# Side-chain changes in a minibinder against a putative pre-16S rRNA nuclease

The binder covered a surface of the target made up of exposed strands, neighbouring loops and flanking helices, where hydrophobic side chains lay among acidic ones. The target was a putative pre-16S rRNA nuclease from the Patescibacteria group, possibly a single domain of it.

Target sequence: MSYLGLDYGAKQVGVAISEGVQAQGLVVLETKEVIPRLRQITKAHQVHVVVLGLPEGRFKPQVMQFGQEIETQLGLPVVLWDETLSSRQAQTELVKRHTTSKRRRVQEHAVAAAAILADYLSEIKTYDKRKKTFSS

Starting binder, 81 residues: MESRKELERKAFRYYQRVKALLADIAYYLKEEEDPELSKKAEKEAERLREAFRGVSFDIEDLPILEKLKDELAEIYFKLTN

The two are predicted to dock like this:
């Protein structure tokens, strides 16, 4: 059972993968050809849920439409996730790594996707832990 | 003490959680070997899926979203433990 994390950009889409515990950057795709590539990736990894970062601002409608396209084209449920906190965390991590500016921009998408996916998984796992400990 | 913006974000987050829980529950129902648990959980999840069909992520639906989230999380807990 795998989760896919996505960071949508106008030109590039960051992709991350998880088996449910840790999220890891997988690849950065060209946005204009992303659907055929995601079809291959989601099938190869047996993805059951797609977590799509939802930014604030002018790109929000395009990201929501992209999520609908994934649902219709790939037949997978898409969870929209607030990108604001995840983007800040991804930027902090990237600065600490000190990569080249061009390589940093490409890696930012994959790192952001992993941060989005990790934040989502942490929230779900935290709920399960709290449910188990309430009885004590 | 929560602002309108905070409540709007909460409603959006709970809406996404309900979607995720429904997807996770559907996955684990296929793997559940206990027929009595599977039958009961499937019936409860279907009722909640139908209740969710008309629900928005607007602030006015926050109470129903919170209820759906909590009930689905309980089903998920039973299926994963």
């Amino acid at each position: 059972m795998s989760y896919l994390g996505l960071d949508y950009g106008a030109k590039q889409v960051g992709v991350a993968i998880s088996e449910g515990v840790q999220a890891q950057g997988l690849v950065v795709l060209e946005t204009k050809e992303v659907i055929p590539r995601l079809r291959q990736i989601t099938k190869a990894h047996q993805v059951h849920v797609v977590v799509l970062g939802l930014p604030e601002g002018r790109f929000k409608p395009q990201v929501m439409q992209f999520g609908q396209e994934i649902e219709t084209q790939l037949g997978l449920p898409v969870v929209l996730w607030d990108e604001t906190l995840s983007s800040r965390q991804a930027q902090t991590e990237l600065v600490k790594r000190h990569t080249t500016s061009k390589r940093r921009r490409v890696q930012e998408h994959a790192v952001a996707a992993a941060a989005i996916l990790a934040d989502y998984l942490s929230e779900i796992k935290t709920y399960d832990k709290r449910k188990k400990t309430f009885s004590s | 003490m929560e602002s309108r913006k905070e409540l709007e974000r909460k409603a959006f987050r709970y809406y996404q959680r309900v979607k995720a829980l429904l997807a996770d529950i559907a996955y684990y129902l296929k793997e559940e070997e206990d027929p009595e648990l599977s039958k009961k959980a499937e019936k409860e999840a279907e009722r909640l899926r139908e209740a969710f069909r008309g629900v928005s992520f607007d602030i006015e639906d926050l109470p129903i979203l919170e209820k759906l989230k909590d009930e689905l999380a309980e089903i998920y807990f039973k299926l994963t433990n």

All structures and binding outcomes described here were computed, and none was measured.

The binder's first helix lay across target strand residues Val78 to Trp81, while its third helix reached the region around target Tyr127. Each step altered the current lead, initially the starting design, and was compared with it.

## Step 1: R9K and Y27W

According to the prediction, R9K with Y27W made the binder no better or worse at holding the target. Binder Lys9 kept the salt bridge that arginine had formed with target Asp82. Binder Trp27 still lay against target Met1 and also reached His48, with no evident benefit. Neither change was kept.

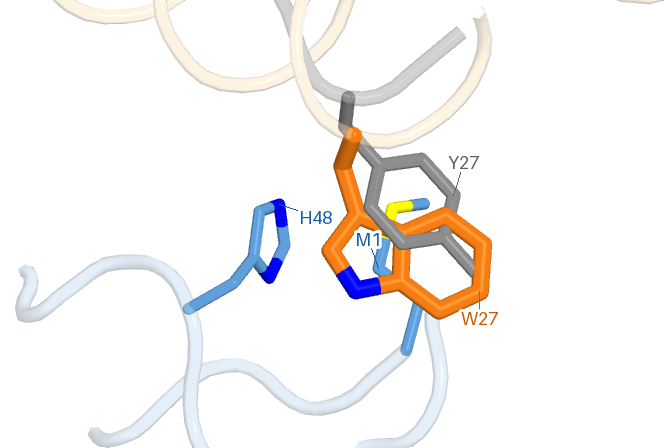
Y27W beside target Met1 and His48, with the old side chain in gray, the new one in orange and target residues in blue. These views use one predicted model apiece and draw its polar contacts as dashes; the text counts only contacts that most of the models share.

## Step 2: F12M and K19E

F12M with K19E gave a worse predicted binder, which could not be placed reliably. In the lead, binder Phe12 rested against target Leu54 and Leu80, while binder Lys19 formed a salt bridge with target Glu71 and a hydrogen bond to the Val78 backbone. Glutamate could make neither of those bonds, and methionine lacks a flat ring, so either change may have been responsible.

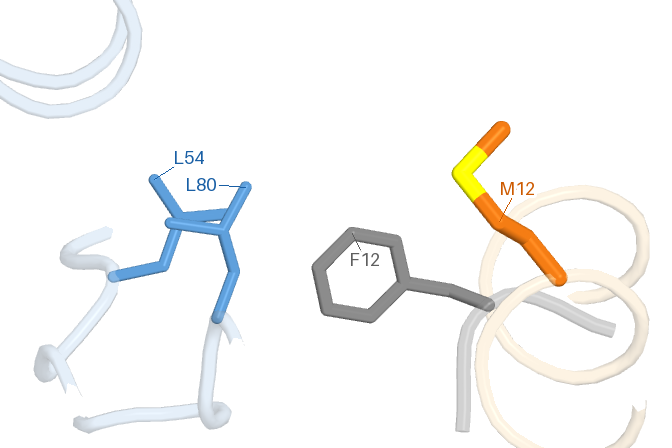
F12M overlaid on the earlier design's pose, with target Leu54 and Leu80.

## Step 3: F12A, K19R and Y76I

With F12A, K19R and Y76I on the binder, predicted binding fell, and the placement was again uncertain. Alanine removed the ring that had covered target Leu54 and Leu80, a plausible cause. Arginine preserved the charge at binder position 19, and binder Tyr76 had only grazed target Asp128, but the effects could not be separated.

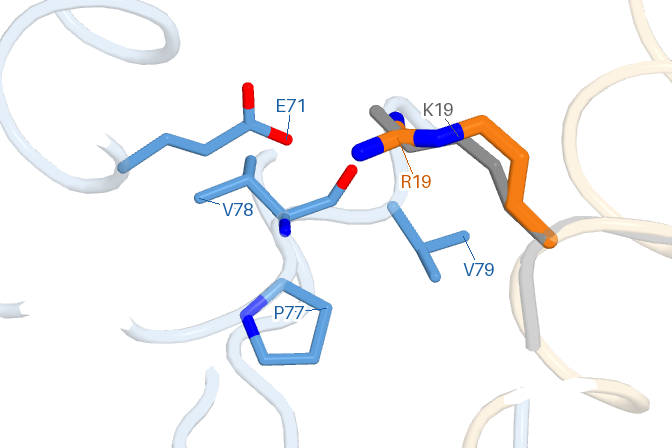
K19R overlaid on the earlier design's pose, with target Glu71, Pro77, Val78 and Val79.

## Step 4: R13N

The prediction indicated that R13N left the binder worse at holding the target, with no dependable binding mode. Binder Arg13, in the first helix, had lain against target Trp81 and paired with Glu123. The short, neutral asparagine probably replaced neither interaction, although their importance could not be judged from this step alone.

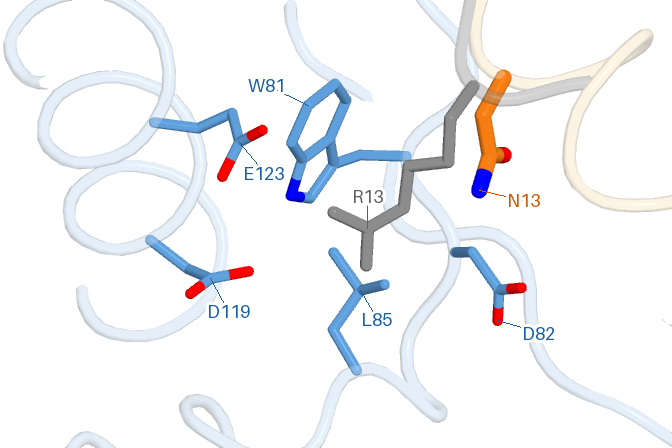
R13N near target Trp81, Asp82, Leu85, Asp119 and Glu123.

## Step 5: K19W

K19W yielded a worse binder in the model, and its position on the target was unresolved. The bulky, uncharged indole could not form a salt bridge with target Glu71 and was probably ill-suited to reaching the Val78 backbone. This single change pointed to a role for binder Lys19 itself.

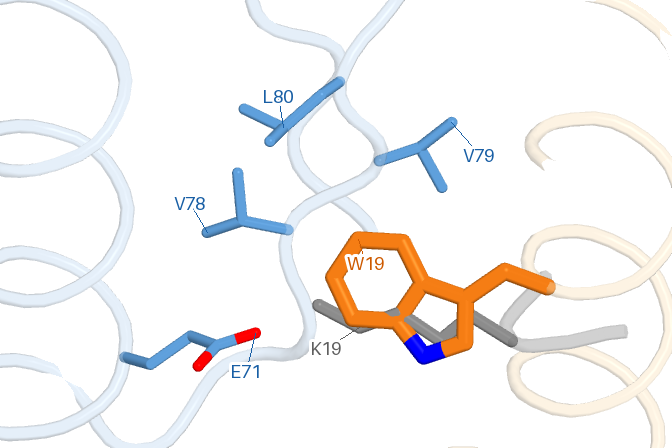
K19W near target Glu71, Val78, Val79 and Leu80.

## Step 6: R13E and Y76F

With R13E and Y76F, computed binding stayed about level, and the lead was unchanged. Binder Glu13 lost the arginine's interactions with target Trp81 and Glu123. Binder Phe76, in the third helix, settled against target Ile124, and binder Asp24 and Tyr27 gained contact with target Tyr3 and His48, respectively.

These gains may have offset the loss. Arg13 was therefore not indispensable, and the missing salt bridge alone did not explain the R13N result.

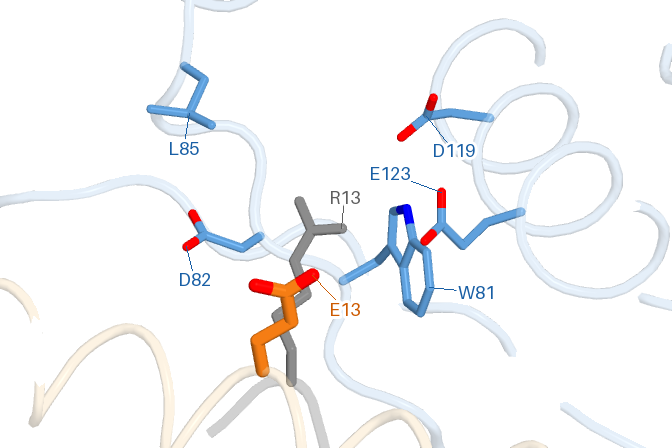
R13E near target Trp81, Asp82, Leu85, Asp119 and Glu123.

## Step 7: K19E and A23Q

According to the prediction, K19E with A23Q weakened the binder's hold, and no reliable placement emerged. An acid again occupied the binder position that had faced target Glu71. Glutamine may also have crowded target Pro77, which binder Ala23 had touched, but its share was unknown.

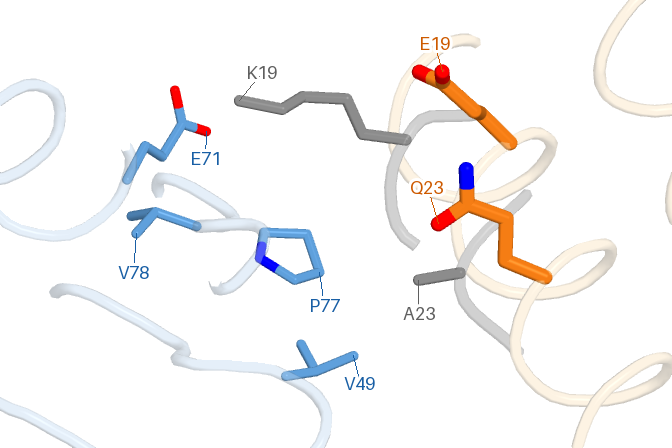
A23Q and K19E overlaid on the earlier design's pose, with target Val49, Glu71, Pro77 and Val78.

## Step 8: Y28V

Y28V produced a better predicted binder and became the current lead. Binder Tyr28, late in the first helix, had leaned on target Met1, whereas valine only brushed it. Neighbouring binder Tyr27 gained contact with target His48. Removing the ring may have let this end of the helix settle, though the same His48 contact had appeared in step 6 without a net gain.

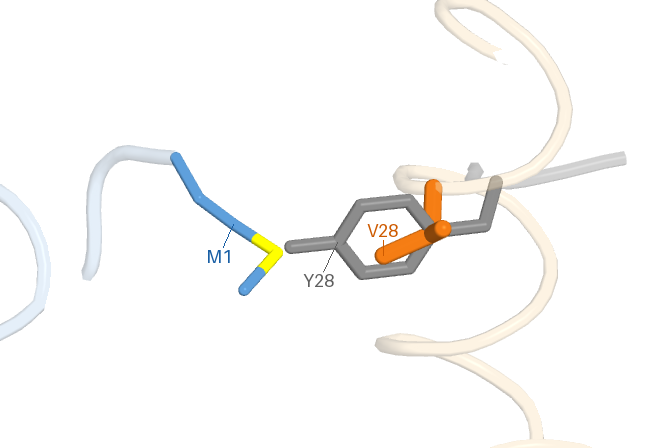
Y28V beside target Met1.

## Step 9: K19N

With K19N on the binder, predicted binding dropped sharply, and the complex could not be modelled with confidence. Asparagine can donate hydrogen bonds, but it lacks the length and charge with which lysine had linked target Glu71 and the Val78 backbone. Polarity alone appeared insufficient here.

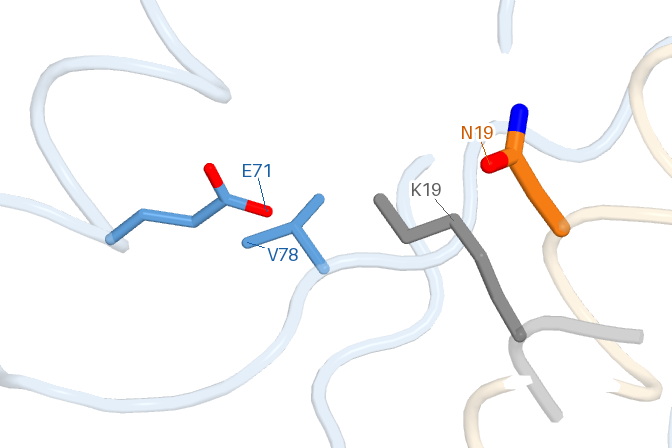
K19N near target Glu71 and Val78.

## Step 10: Y76E

Y76E was predicted to leave the binder's hold about the same and was not kept. Binder Tyr76 had only skimmed target Met1 and Asp128. Glutamate brought a like charge close to Asp128 without evident cost, suggesting a tolerant position at the rim of the interface.

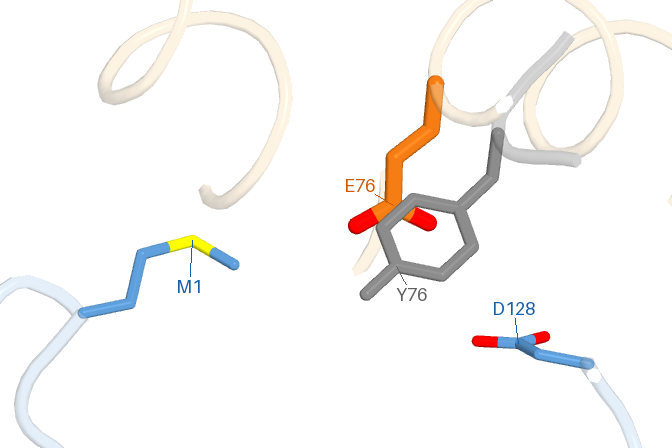
Y76E near target Met1 and Asp128.

## Step 11: A20L, D24N and A73F

A20L, D24N and A73F together gave a worse computed binder. Binder Leu20 added target Ile124 to the alanine's contact with Tyr120, and binder Phe73 extended from target Tyr127 to Asp128 and Lys131. However, binder Asn24 lost the aspartate's hydrogen bonds to target Tyr3 and His48, resting against Met1 instead. The lost bonds or the added bulk may have outweighed the new contacts.

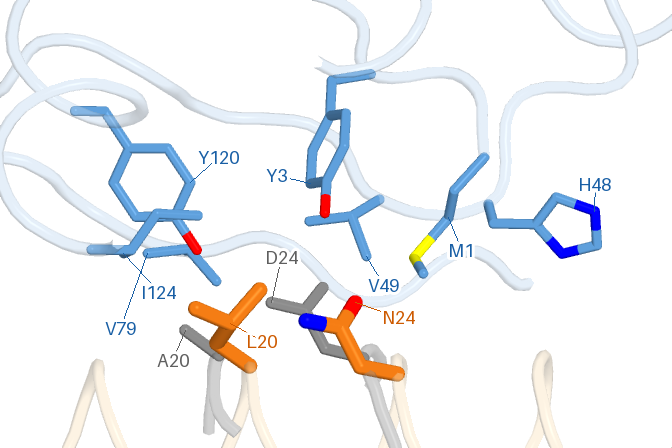
D24N and A20L among target Met1, Tyr3, His48, Val49, Val79, Tyr120 and Ile124.

## Step 12: A20G and A73Q

With A20G and A73Q, predicted binding rose greatly, and this variant became the current lead. Both binder positions gave up their alanine contacts, with target Tyr120 and Tyr127, respectively. Gly20 merely grazed target Val79 and Tyr120, and Gln73 lightly touched Ile124.

The gains lay elsewhere: binder Arg13 added a salt bridge to target Asp119 and lay against Glu123, while binder Arg17 met target Trp81. Glycine may have allowed the first helix to seat more closely, but neither change was tested alone.

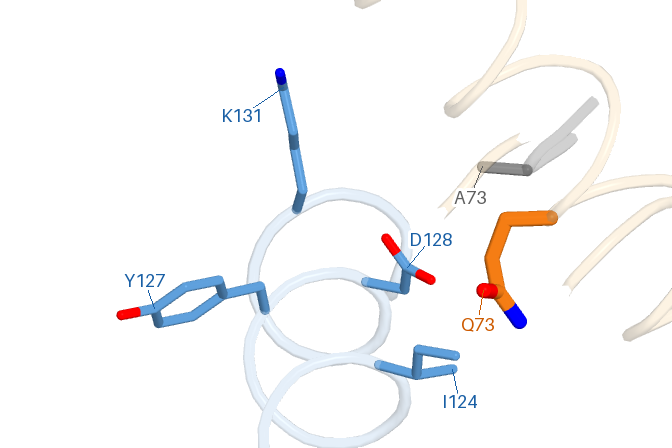
A73Q near target Ile124, Tyr127, Asp128 and Lys131.

## Step 13: E66Q

According to the prediction, E66Q made the binder neither better nor worse at holding the target. Neither glutamate nor glutamine at binder position 66 touched the target consistently, which probably explained why the charge mattered little. The change was not kept.

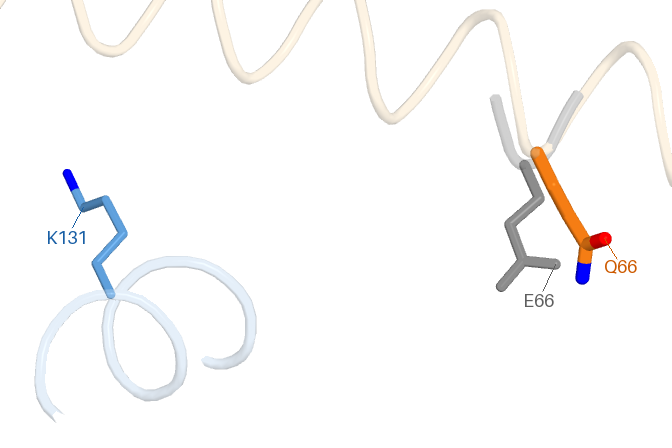
E66Q shown with target Lys131.

## Step 14: R17L, D24T and D70E

R17L, D24T and D70E gave a better predicted binder, which became the current lead. Binder Arg17 had contacted target Trp81 and Tyr127. Leucine instead nestled among Trp81, Tyr120, Glu123 and Ile124, a largely hydrophobic patch suited to a branched, nonpolar side chain. Binder Thr24 kept a hydrogen bond to target His48 but released Tyr3 and Met1, and binder Glu70 lost the aspartate's salt bridge to target Lys131.

Nearby, binder Leu21 reached target Ile124 and binder Gln73 bonded to the target Glu123 backbone, while binder Arg13 and Lys19 shed some nonpolar contact. Better burial around position 17 was a plausible explanation, although no variant isolated it.

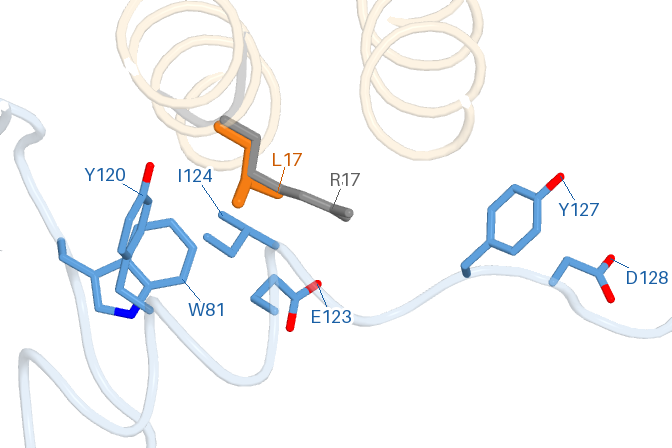
R17L among target Trp81, Tyr120, Glu123, Ile124, Tyr127 and Asp128.

## Step 15: Q16L

With Q16L on the binder, modelled binding declined. Binder Gln16 had lain against target Leu80 and Trp81 and hydrogen-bonded to the Leu80 backbone. Leucine added contact with target Leu54 and Phe59 but could not make that bond, and the binder shifted. Binder Phe12 moved from target Leu80 toward Gly57, Phe59 and Asp82, and binder Lys19 lost its salt bridge to target Glu71. The glutamine's bond probably helped keep the helix aligned with the strand.

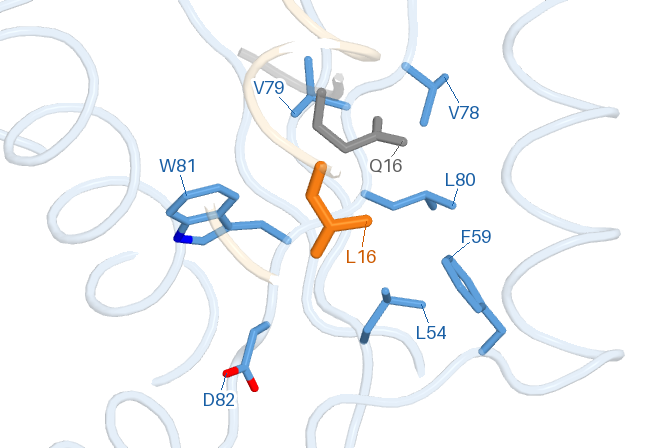
Q16L among target Leu54, Phe59, Val78, Val79, Leu80, Trp81 and Asp82.

## Step 16: L17K, A23L and F77Y

The prediction showed that L17K, A23L and F77Y made the binder much worse at holding the target. Binder Lys17 gained a salt bridge to target Glu123 but lost the leucine's contacts with Tyr120 and Ile124. Binder Leu23 still touched target Pro77, whereas binder Tyr77 left target Tyr127 and only brushed Arg130. Lost hydrophobic contact in both helices may have contributed, as may the bulk at position 23.

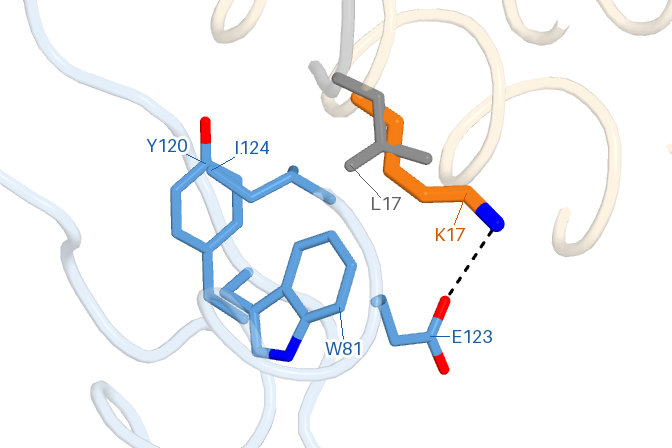
L17K among target Trp81, Tyr120, Glu123 and Ile124.

## Step 17: R13Y and K19R

R13Y with K19R yielded a worse predicted binder. Binder Tyr13 lay against target Trp81, Leu85 and Glu123 but gave up the salt bridges to Asp119 and Glu123. Binder Arg19 preserved the bonds to target Glu71 and the Val78 backbone. Binder Tyr76 reached target Lys125, while binder Gln16 and Leu17 lost contact with target Trp81 and Ile124, respectively. Position 13 seemed the likelier cause, though a cost from Arg19 was not excluded.

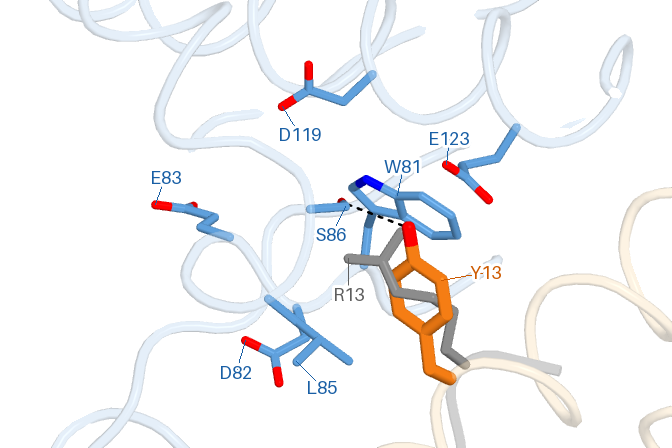
R13Y near target Trp81, Asp82, Glu83, Leu85, Ser86, Asp119 and Glu123.

## Final design

The best design came from step 14 and carried R17L, A20G, D24T, Y28V, D70E and A73Q. It was predicted to bind far better than the starting design, and its interface was modelled with confidence.

Final sequence: MESRKELERKAFRYYQLVKGLLATIAYVLKEEEDPELSKKAEKEAERLREAFRGVSFDIEDLPILEKLKEELQEIYFKLTN

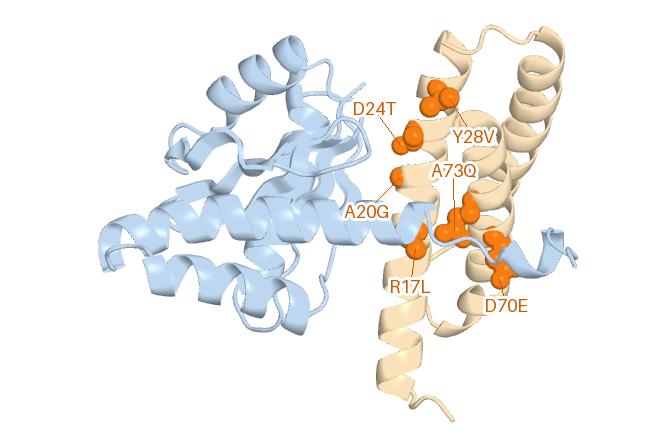
The final complex, with the target in pale blue, the binder in pale orange and side chains that differ from the start as orange spheres.

## What the predictions favored

The predictions favored a first helix fastened to the target's strand backbone by binder Gln16, at Leu80, and binder Lys19, at Val78, with the lysine also pairing with target Glu71. Single replacements at either position lowered predicted binding. The best design also placed binder Phe12 over target Leu54 and Leu80, and binder Leu17 among target Trp81, Tyr120 and Ile124. Binder Arg13 suited target Asp119 and Glu123, although one variant tolerated its loss.

Small side chains at binder positions 20, 23 and 28 and a hydrogen bond from position 24 to target His48 accompanied the best predictions. In the third helix, Gln73 bonded to the target backbone and Phe77 lay against target Tyr127, while positions 66 and 76 appeared tolerant. Apart from position 28, this evidence for preferred residues came from combined changes or modelled contacts.

The predictions argued against a neutral or acidic residue at binder position 19 and against trading the backbone bond at position 16 for hydrophobic contact. More tentatively, they disfavored losing the ring at position 12, returning a charge to position 17, or adding bulk at positions 20 and 23.